Researcher: The target is a bacterial AMP-activated protein kinase glycogen-binding domain-containing protein: MSSCLLWDVLKDRYIPYEVVGKDPETGKLIVRFTFDRPSATTVHLAGQFNNWTAPPSQGTPGTDNVPIEMKKDPKTGYWTVEWKIKPGRWQYKYVIDGGVVWSEDQANPLKENDGFGGYNSVAILSE

The starting antibody Fv, with heavy (HC) and light (LC) chains each numbered sequentially, is: VH: EVQLVESGGGLVQPGGSLRLSCATSGFAFDEYESSWVRQPPGKALEWLGFIRTEEYKGTTEYSASVKGRFSISRDNSQSILYLQMNTLRAEDSATYYCARYVHGPGGRIYWGQGTSVTVSS VL: DIVMTQSPSSLAVSAGEKVTMSCKSSQSLRQSDNTNNLLAWYQQKPGQSPKLLIYWGSMKASGVPDRFTGSGSGTDFTLTINGVQAEDLAVYYCKQTKSPWTFGGGTKLELK

Structure prediction before any mutation:
């Protein structure tokens, strides 16, 4: 089953995440994440792939454990980032306005109990 | 400043009803799940249930001990969380806390100071 | 429902000592993908509301001192306080968040 079919069930106006390339030196996938939150001032992507690192933490420079800042398209209000991530199954959330709100990806139907009454989103990454 | 203040506790007879309120401030919107937890004097904490945000259609879950007798609701325009307690029993005597929290690994949990409920004839 | 059993029910130690306490669940607390443990530890000082210390079995909540460590997985979990201080006098509760949420009976920590 393709990722496009899953998103059609959610009546999504955009693809929440997609593999857009591969880094031939590391074997990591280049993954584009898209998040619809036009009211946010900042958005970071956090997940198992960066040890959930987000502001105010600066993480460990030179490792995978760094904050992943997203950019907002002023015309659409969509936040995007391209990031290199190993193939696999990864839990993630969006971190809004420096950690005031941690949000699941409503456009993504795959999720895990986060232990706080909500959910972590799940990205399945393969070539 | 985030504040949660419970009220509505008191003395009630067995079989009676009581509604607790949790007034919240320092929150601008419906971004937090909310739960009720109680603690009988000298005993362990007991989670009672929670209500999710409107993003999740405000769905509720309850512990087995109170399901069918208690209900959780909220008024987002007034920033008030409610616990409706029906068919009260002596074992429902406790301090009742409301809690609200931001999801995520770095999340915080905000607690009220508690309100006392005594079920006695 | 998942039963949470804490031991011991109380402890008395001297300041500076290392303390460990146990929390056992009647079922595995791992997420369905077998990664995070849905287990939290709370501290409740006398006359105060509970405070979150540890989530997902081992992750420290914001502002929690380094002396607190959560460990274990599946059904067996441990909270360790390395170098107990006077302000650590409290009852410590574990809570599972798999569903429906349940607390353990608590471990009371006292200083000699």
């Amino acid at each position: 089953m393709s990722s496009c079919l899953l998103w059609d069930v959610l009546k999504d106006r955009y693809i929440p995440y997609e593999v857009v390339g591969k880094d031939p030196e590391t074997g990591k996938l280049i993954v584009r994440f898209t998040f619809d939150r036009p009211s946010a001032t900042t958005v970071h992507l956090a997940g198992q792939f960066n040890n959930w690192t987000a502001p105010p933490s600066q993480g460990t420079p030179g490792t995978d454990n760094v904050p992943i800042e997203m950019k907002k398209d002023p015309k659409t209000g969509y936040w995007t980032v391209e990031w290199k991530i190993k193939p696999g199954r990864w839990q993630y959330k969006y971190v809004i306005d420096g950690g005031v709100v941690w949000s699941e990806d409503q456009a993504n139907p795959l999720k895990e109990n986060d232990g706080f009454g909500g959910y972590n989103s799940v990205a399945i990454l393969s070539e | 400043e985030v504040q949660l203040v419970e009220s509505g506790g008191g003395l009630v007879q067995p079989g009676g009803s009581l509604r607790l309120s949790c007034a919240t401030s320092g929150f601008a919107f419906d971004e937090y799940e909310s739960s009720w937890v109680r603690q009988p004097p000298g005993k362990a904490l007991e989670w009672l249930g929670f209500i999710r945000t409107e993003e999740y259609k405000g769905t509720t879950e309850y512990s087995a001990s109170v399901k069918g007798r208690f209900s959780i609701s909220r008024d987002n325009s007034q920033s008030i969380l409610y616990l409706q307690m029906n068919t009260l029993r002596a074992e429902d005597s406790a301090t009742y806390y409301c809690a609200r929290y931001v999801h995520g690994p770095g999340g915080r949990i905000y607690w009220g100071q508690g309100t006392s409920v005594t079920v006695s004839s | 429902d998942i039963v949470m059993t804490q031991s011991p029910s109380s402890l008395a130690v001297s300041a500076g000592e290392k303390v460990t306490m146990s929390c056992k669940s009647s079922q595995s607390l791992r997420q369905s993908d077998n990664t995070n443990n849905l287990l939290a530890w709370y501290q409740q000082k006398p006359g105060q509301s509970p405070k979150l210390l540890i989530y997902w079995g081992s992750m420290k909540a914001s502002g929690v001192p380094d002396r607190f460590t959560g460990s274990g997985s599946g059904t067996d979990f441990t909270l360790t306080i390395n170098g107990v201080q006077a302000e650590d006098l409290a009852v410590y509760y574990c809570k599972q968040t798999k569903s429906p949420w349940t607390f353990g009976g608590g471990t009371k920590l006292e200083l000699k």

Modeller: Every structure and outcome here is a computed prediction, with no binding measurements behind it.

Researcher: Is combining HC G104R, LC L38H and LC Y55N deleterious to binding?

Modeller: Yes, severely so in the prediction. Originally, HC G104 grazes target W102 and F116, LC L38 rests against target N113, and LC Y55, a framework residue, lies against target F116. The variant cannot be placed reliably, so its contacts are unknown and no single change can be blamed.

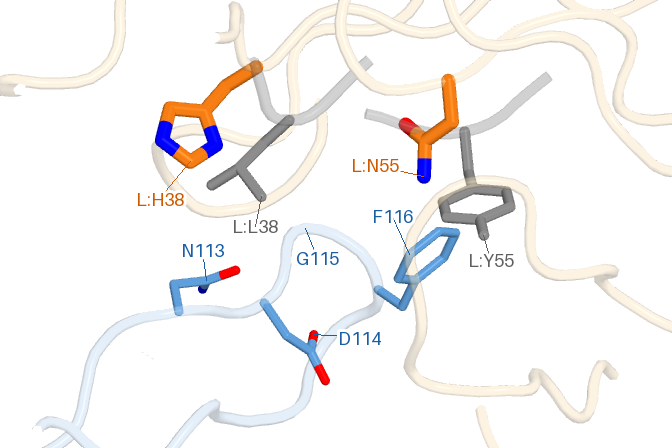
LC L38H and Y55N near target N113 and F116, with old side chains gray, new ones orange and target residues blue. Throughout, dashed lines are the polar contacts of just the one model drawn; some don't hold up in repeat predictions, and the text doesn't count them.

Researcher: Would HC H103Q bind better or worse than the starting design?

Modeller: Neither; predicted binding is about the same. This CDR-H3 position trades packing against target F116 for a hydrogen bond to target K93, plausibly an even exchange. The starting design remains the current lead, since only improvements are carried forward.

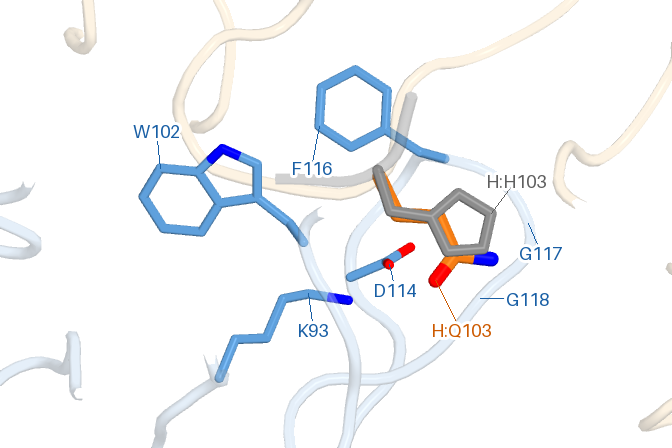
HC H103Q with target K93, W102 and F116.

Researcher: Would HC E55P be worth keeping?

Modeller: Not especially; modelled binding barely changes. The CDR-H2 glutamate packs against and hydrogen-bonds to target Q106, which proline only brushes. That bond appears to contribute little.

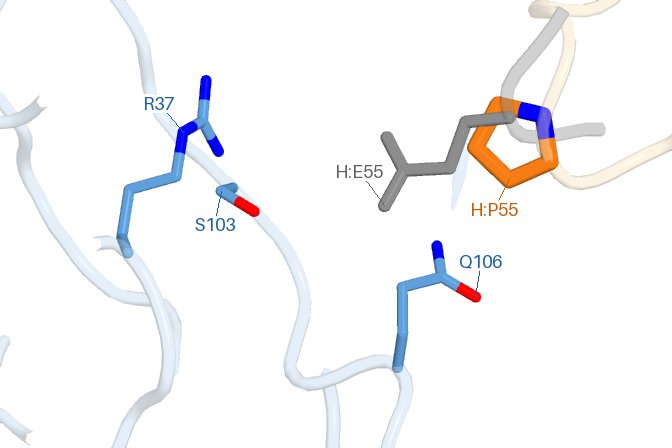
HC E55P with target R37, S103 and Q106.

Researcher: Are HC R52F, HC Y56H and LC Q31D together deleterious?

Modeller: Yes, predicted binding falls sharply. The original residues all make hydrogen bonds: HC R52 to the target G117 backbone, HC Y56 to target E104, and LC Q31 to target Q91 and the N113 backbone. Disturbing them together may be too much, but the variant has no dependable placement to confirm that.

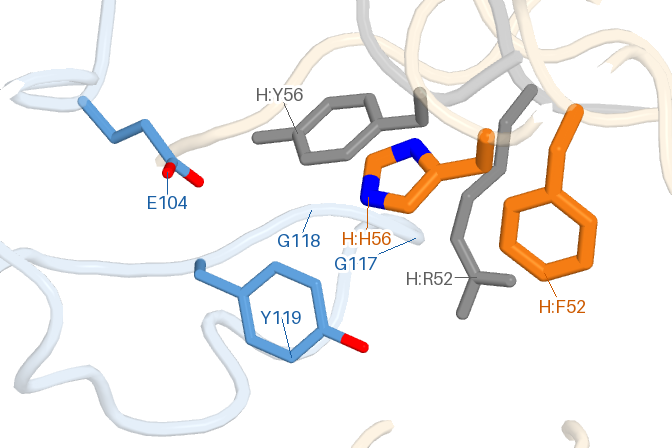
HC Y56H and R52F, overlaid on the earlier design's pose, near target E104, G117 and Y119.

Researcher: Would HC Y56E, HC H103D and LC T35S bind better or worse than the current lead?

Modeller: About the same, by prediction. HC E56 still lies against target Y119, but replaces the hydrogen bond to target E104 with a nearby like charge. HC D103 gives up packing against target F116, and the hydrogen bond from LC position 35 moves from target Q91 to E112. New bonds from LC N34 and N36 may offset the losses.

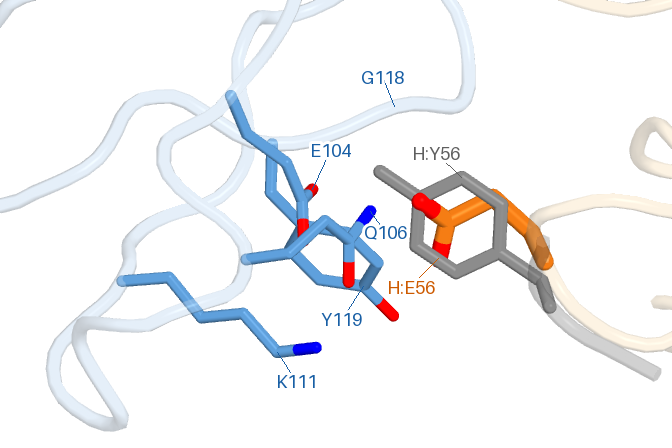
HC Y56E with target E104, K111 and Y119.

Researcher: If LC Q31T were adopted, would it be worth keeping?

Modeller: Not especially; expected binding hardly moves. The shorter threonine in CDR-L1 loses the hydrogen bonds to target Q91 and the N113 backbone, and only skims target E112. Those contacts seem dispensable here.

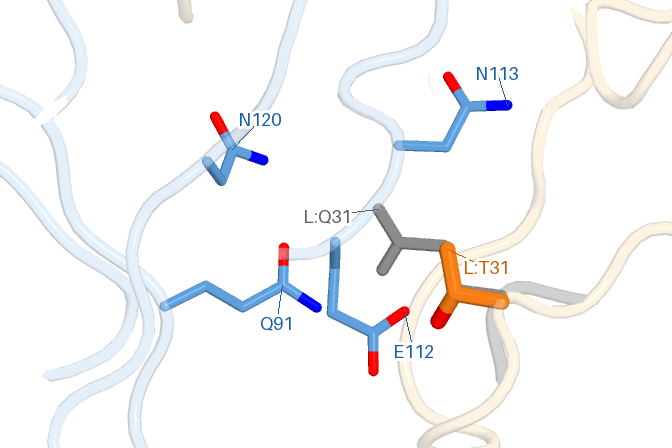
LC Q31T with target Q91, E112 and N113.

Researcher: Is HC V102M deleterious?

Modeller: No; it is predicted to be advantageous. Valine in CDR-H3 only grazes target G99 and V100, whereas methionine packs against target F116. Its longer, flexible, nonpolar side chain probably suits that aromatic ring. Neighbouring HC H103 also gains packing against target V101, a hydrogen bond from its own backbone to target K93, and another to the target W102 backbone. This becomes the current lead.

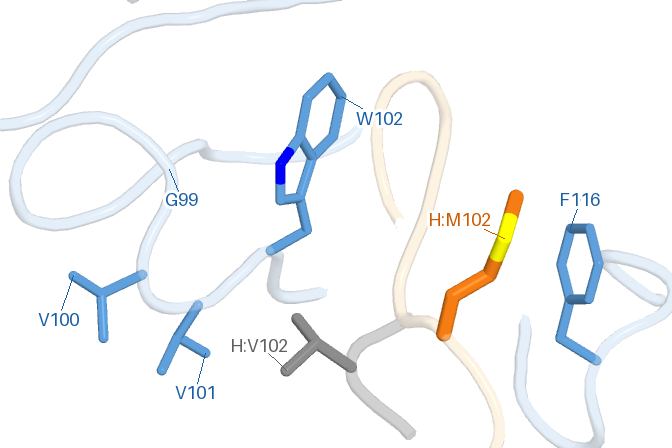
HC V102M with target V100, W102 and F116.

Researcher: Would a variant with HC Y32F, HC E33V and LC W101F bind the target better or worse than the current lead?

Modeller: Better, as modelled, and all three are carried forward. In CDR-H1, HC F32 lacks the hydroxyl that bonded to the target V100 backbone, while HC V33 keeps the packing against target G117. In CDR-L3, LC W101 lay against target F116 and G117, but phenylalanine only skims G115 and G117. Removing a charge beside this target loop may help, though the contacts don't explain the gain or single out a change.

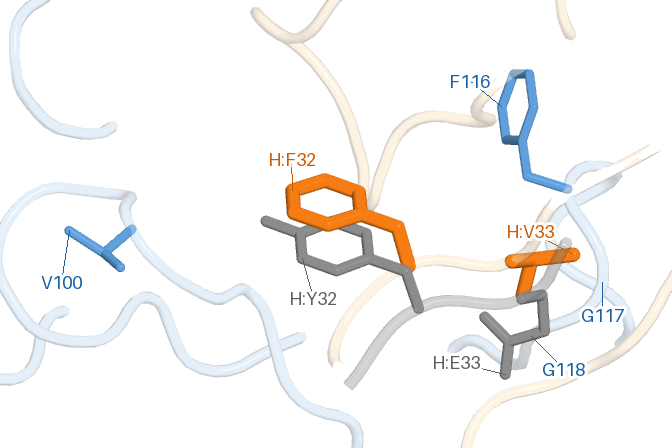
HC E33V and Y32F with target V100, F116 and G117.

Researcher: Would HC Y56R, LC Y55L and LC F101V be worth keeping?

Modeller: No, predicted binding declines steeply. HC R56 forms a salt bridge with target E104 but sits near the positive target K111. LC L55 still meets target F116, while LC V101 loses even glancing contact. Elsewhere, HC M102 leaves target F116 and HC H103 loses its bond to target K93, which may outweigh the new salt bridge.

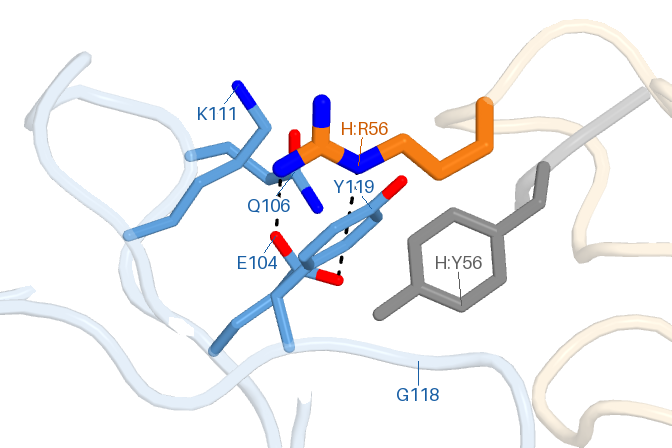
HC Y56R with target E104, K111 and Y119.

Researcher: Is LC T35S alone deleterious?

Modeller: No, it is neutral in the prediction. Threonine by now only brushes target Q48, and serine hydrogen-bonds to target E112. Losses elsewhere, including the bond from LC Q31 to target Q91, may cancel that gain.

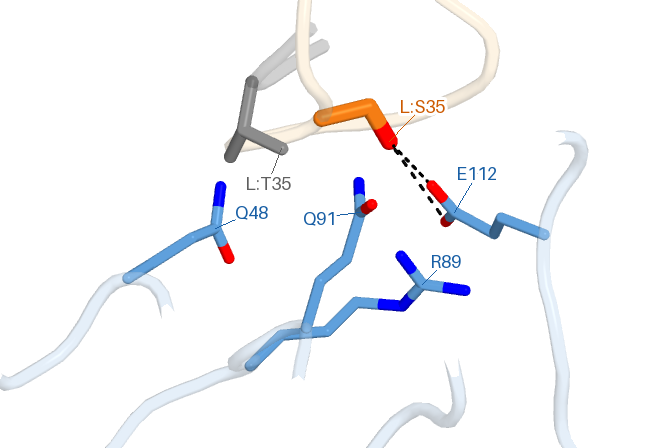
LC T35S with target Q48, Q91 and E112.

Researcher: Would HC E31G, HC R52H and LC S32A bind better or worse than the current lead?

Modeller: Far worse, as computed. HC G31 loses a light touch on target V101, and LC A32 lacks the hydroxyl that bonded to target E112. HC H52 retains the hydrogen bond to the target G117 backbone. Again HC M102 parts from target F116 and HC H103 from target K93, so some of the damage may be indirect.

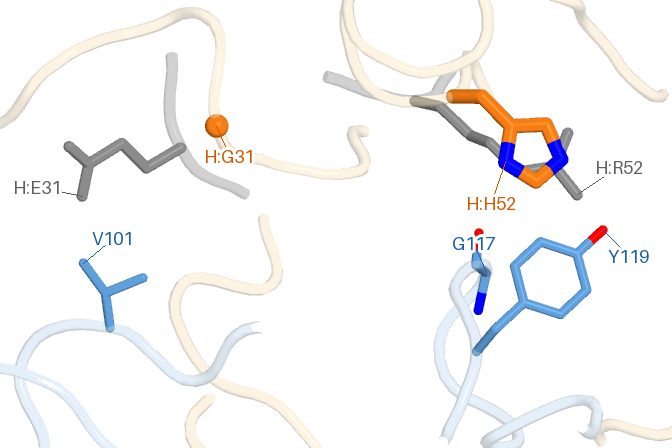
HC R52H and E31G with target V101, G117 and Y119.

Researcher: If HC E31Q, F50I and H103G were adopted, would they be worth keeping?

Modeller: No, modelled binding declines. HC Q31 stays marginal, and HC I50 only grazes target G117, where phenylalanine packed. HC G103 loses the packing against target V101 and W102 and the hydrogen bonds to target K93 and W102. Glycine may loosen CDR-H3, since HC M102 also leaves target F116, but this step doesn't isolate it.

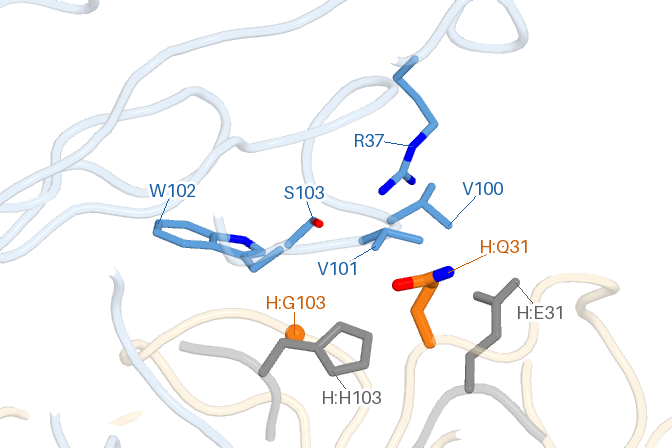
HC H103G and E31Q with target R37, V101 and W102.

Researcher: Are HC Y101L, LC D33S and LC L38V deleterious?

Modeller: No, together they are predicted to be neutral. HC L101 packs against target F116 as tyrosine did, suggesting a ring is optional there. LC S33 loses the salt bridge to target R89 but also removes a like charge near target E112, perhaps a fair trade. LC V38 retains only slight contact with target N113.

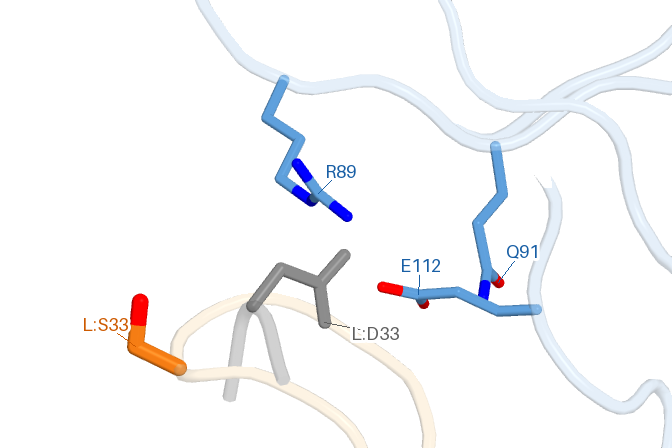
LC D33S with target R89, Q91 and E112.

Researcher: Would LC Y55L alone bind better or worse?

Modeller: Worse than the current lead, by prediction. Leucine still packs against target F116, but HC M102 no longer does, and HC H103 loses its bond to target K93. The tyrosine may organize the packing around target F116. This could also explain part of the decline in the earlier step containing LC Y55L.

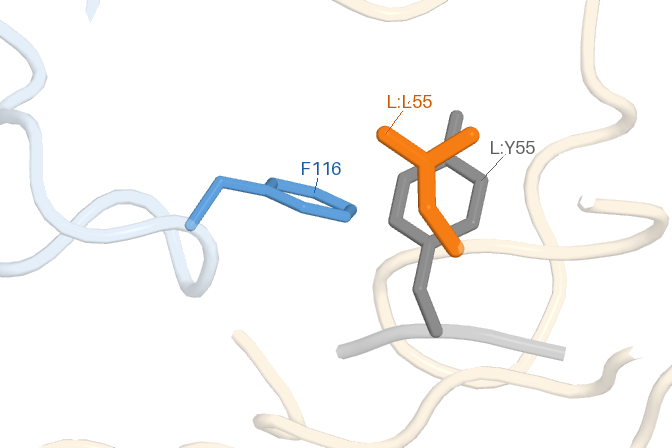
LC Y55L with target F116.

Researcher: Would HC V33I, HC F50A and LC S32D be worth keeping?

Modeller: No, expected binding drops. HC I33 still rests against target G117, but the small HC A50 no longer reaches it. LC D32 loses serine's bond to target E112, plausibly through charge repulsion, and neighbouring LC D33 loses its salt bridge to target R89. Either region could be responsible.

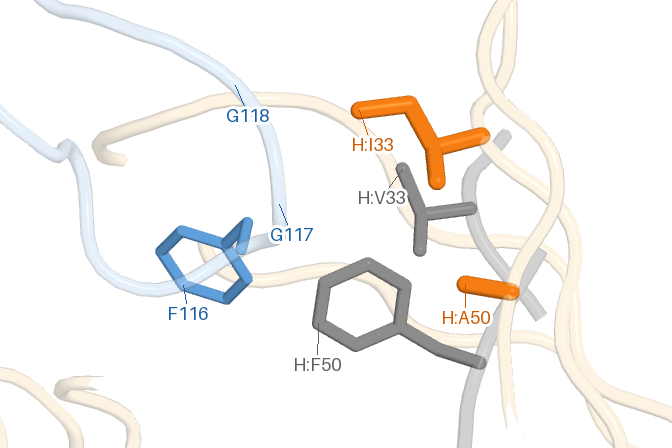
HC V33I and F50A with target F116, G117 and G118.

Researcher: Is HC H103D alone deleterious?

Modeller: No, the computed effect is neutral, so the current lead stands. Aspartate preserves the packing against target V101 and W102 and the hydrogen bonds to target K93 and W102. The bond to target K93 uses the binder's backbone, which may help explain why either side chain serves.

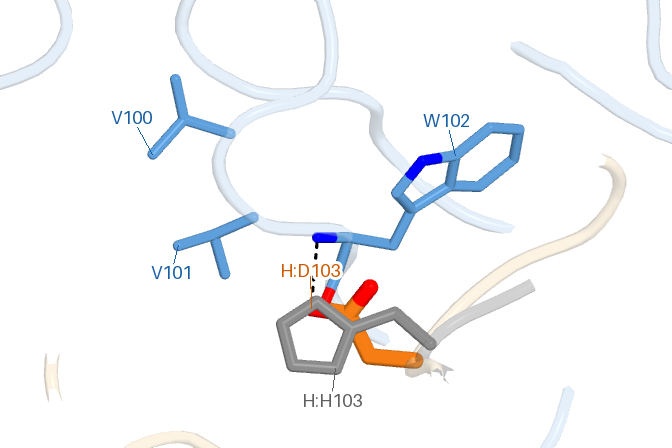
HC H103D with target V100, V101 and W102.

Researcher: Would HC E55I, Y56E and H103D together bind better or worse?

Modeller: Better in the prediction, and all three are kept. HC I55 removes a negative charge near target E104 and packs against target E104 and Q106. HC E56 loses tyrosine's hydrogen bond and brings its own charge near target E104, but gains a salt bridge to target K111. HC D103 keeps histidine's contacts. Elsewhere, HC E31 gains a salt bridge to target R37, and HC R52 a hydrogen bond to target Y119.

HC Y56E and H103D also appeared in an earlier neutral step, so removing the adjacent glutamate may make HC E56 easier to accommodate. Other positions differ too, leaving the credit uncertain.

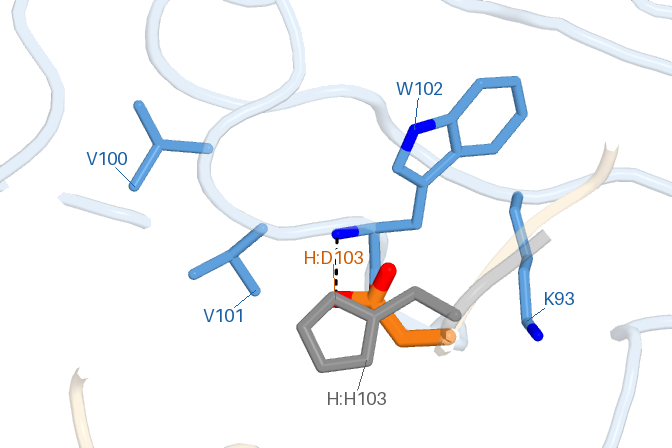
HC H103D with target K93, V101 and W102.

Researcher: Which design is best overall?

Modeller: That last one, predicted to bind far better than the start. It carries HC Y32F, E33V, E55I, Y56E, V102M and H103D, plus LC W101F: VH: EVQLVESGGGLVQPGGSLRLSCATSGFAFDEFVSSWVRQPPGKALEWLGFIRTEIEKGTTEYSASVKGRFSISRDNSQSILYLQMNTLRAEDSATYYCARYMDGPGGRIYWGQGTSVTVSS VL: DIVMTQSPSSLAVSAGEKVTMSCKSSQSLRQSDNTNNLLAWYQQKPGQSPKLLIYWGSMKASGVPDRFTGSGSGTDFTLTINGVQAEDLAVYYCKQTKSPFTFGGGTKLELK

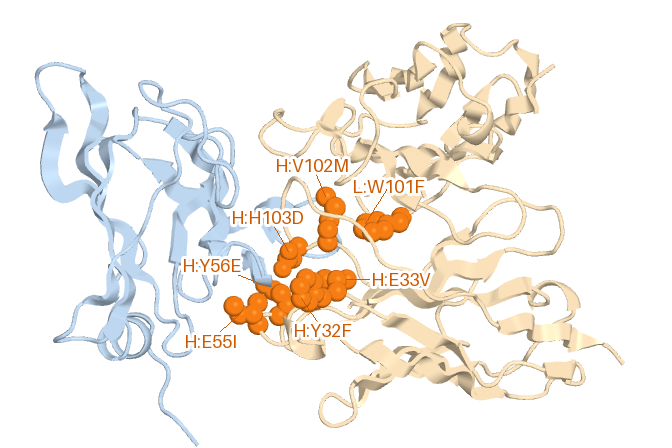
The final complex, with the target pale blue, the binder pale orange and side chains that differ from the start as orange spheres.

Researcher: What does this target want from a binder?

Modeller: The predictions favor nonpolar packing around the target's F116 and G117 loop. Methionine at HC 102 and tyrosine at LC 55 have the clearest support, from single changes. Tyrosine or leucine serves at HC 101, while HC V33 and F50 cover target G117 and HC R52 bonds to its backbone.

Along the target strands, they favor histidine or aspartate at HC 103, meeting target K93, V101 and W102. Near target E104 and K111, they favor a nonpolar HC 55 beside an acidic HC 56, on the evidence of combined changes. CDR-L1 supplies polar contacts to target R89, Q91, E112 and N113, with room for variation at LC 31, 33 and 35.

They argue most directly against replacing LC Y55 with leucine. Smaller residues at HC 50, replacements for HC R52 or LC S32, arginine at HC 56 and glycine at HC 103 are also suspect, though each appears only in combinations. The recurring warning sign is HC M102 losing contact with target F116.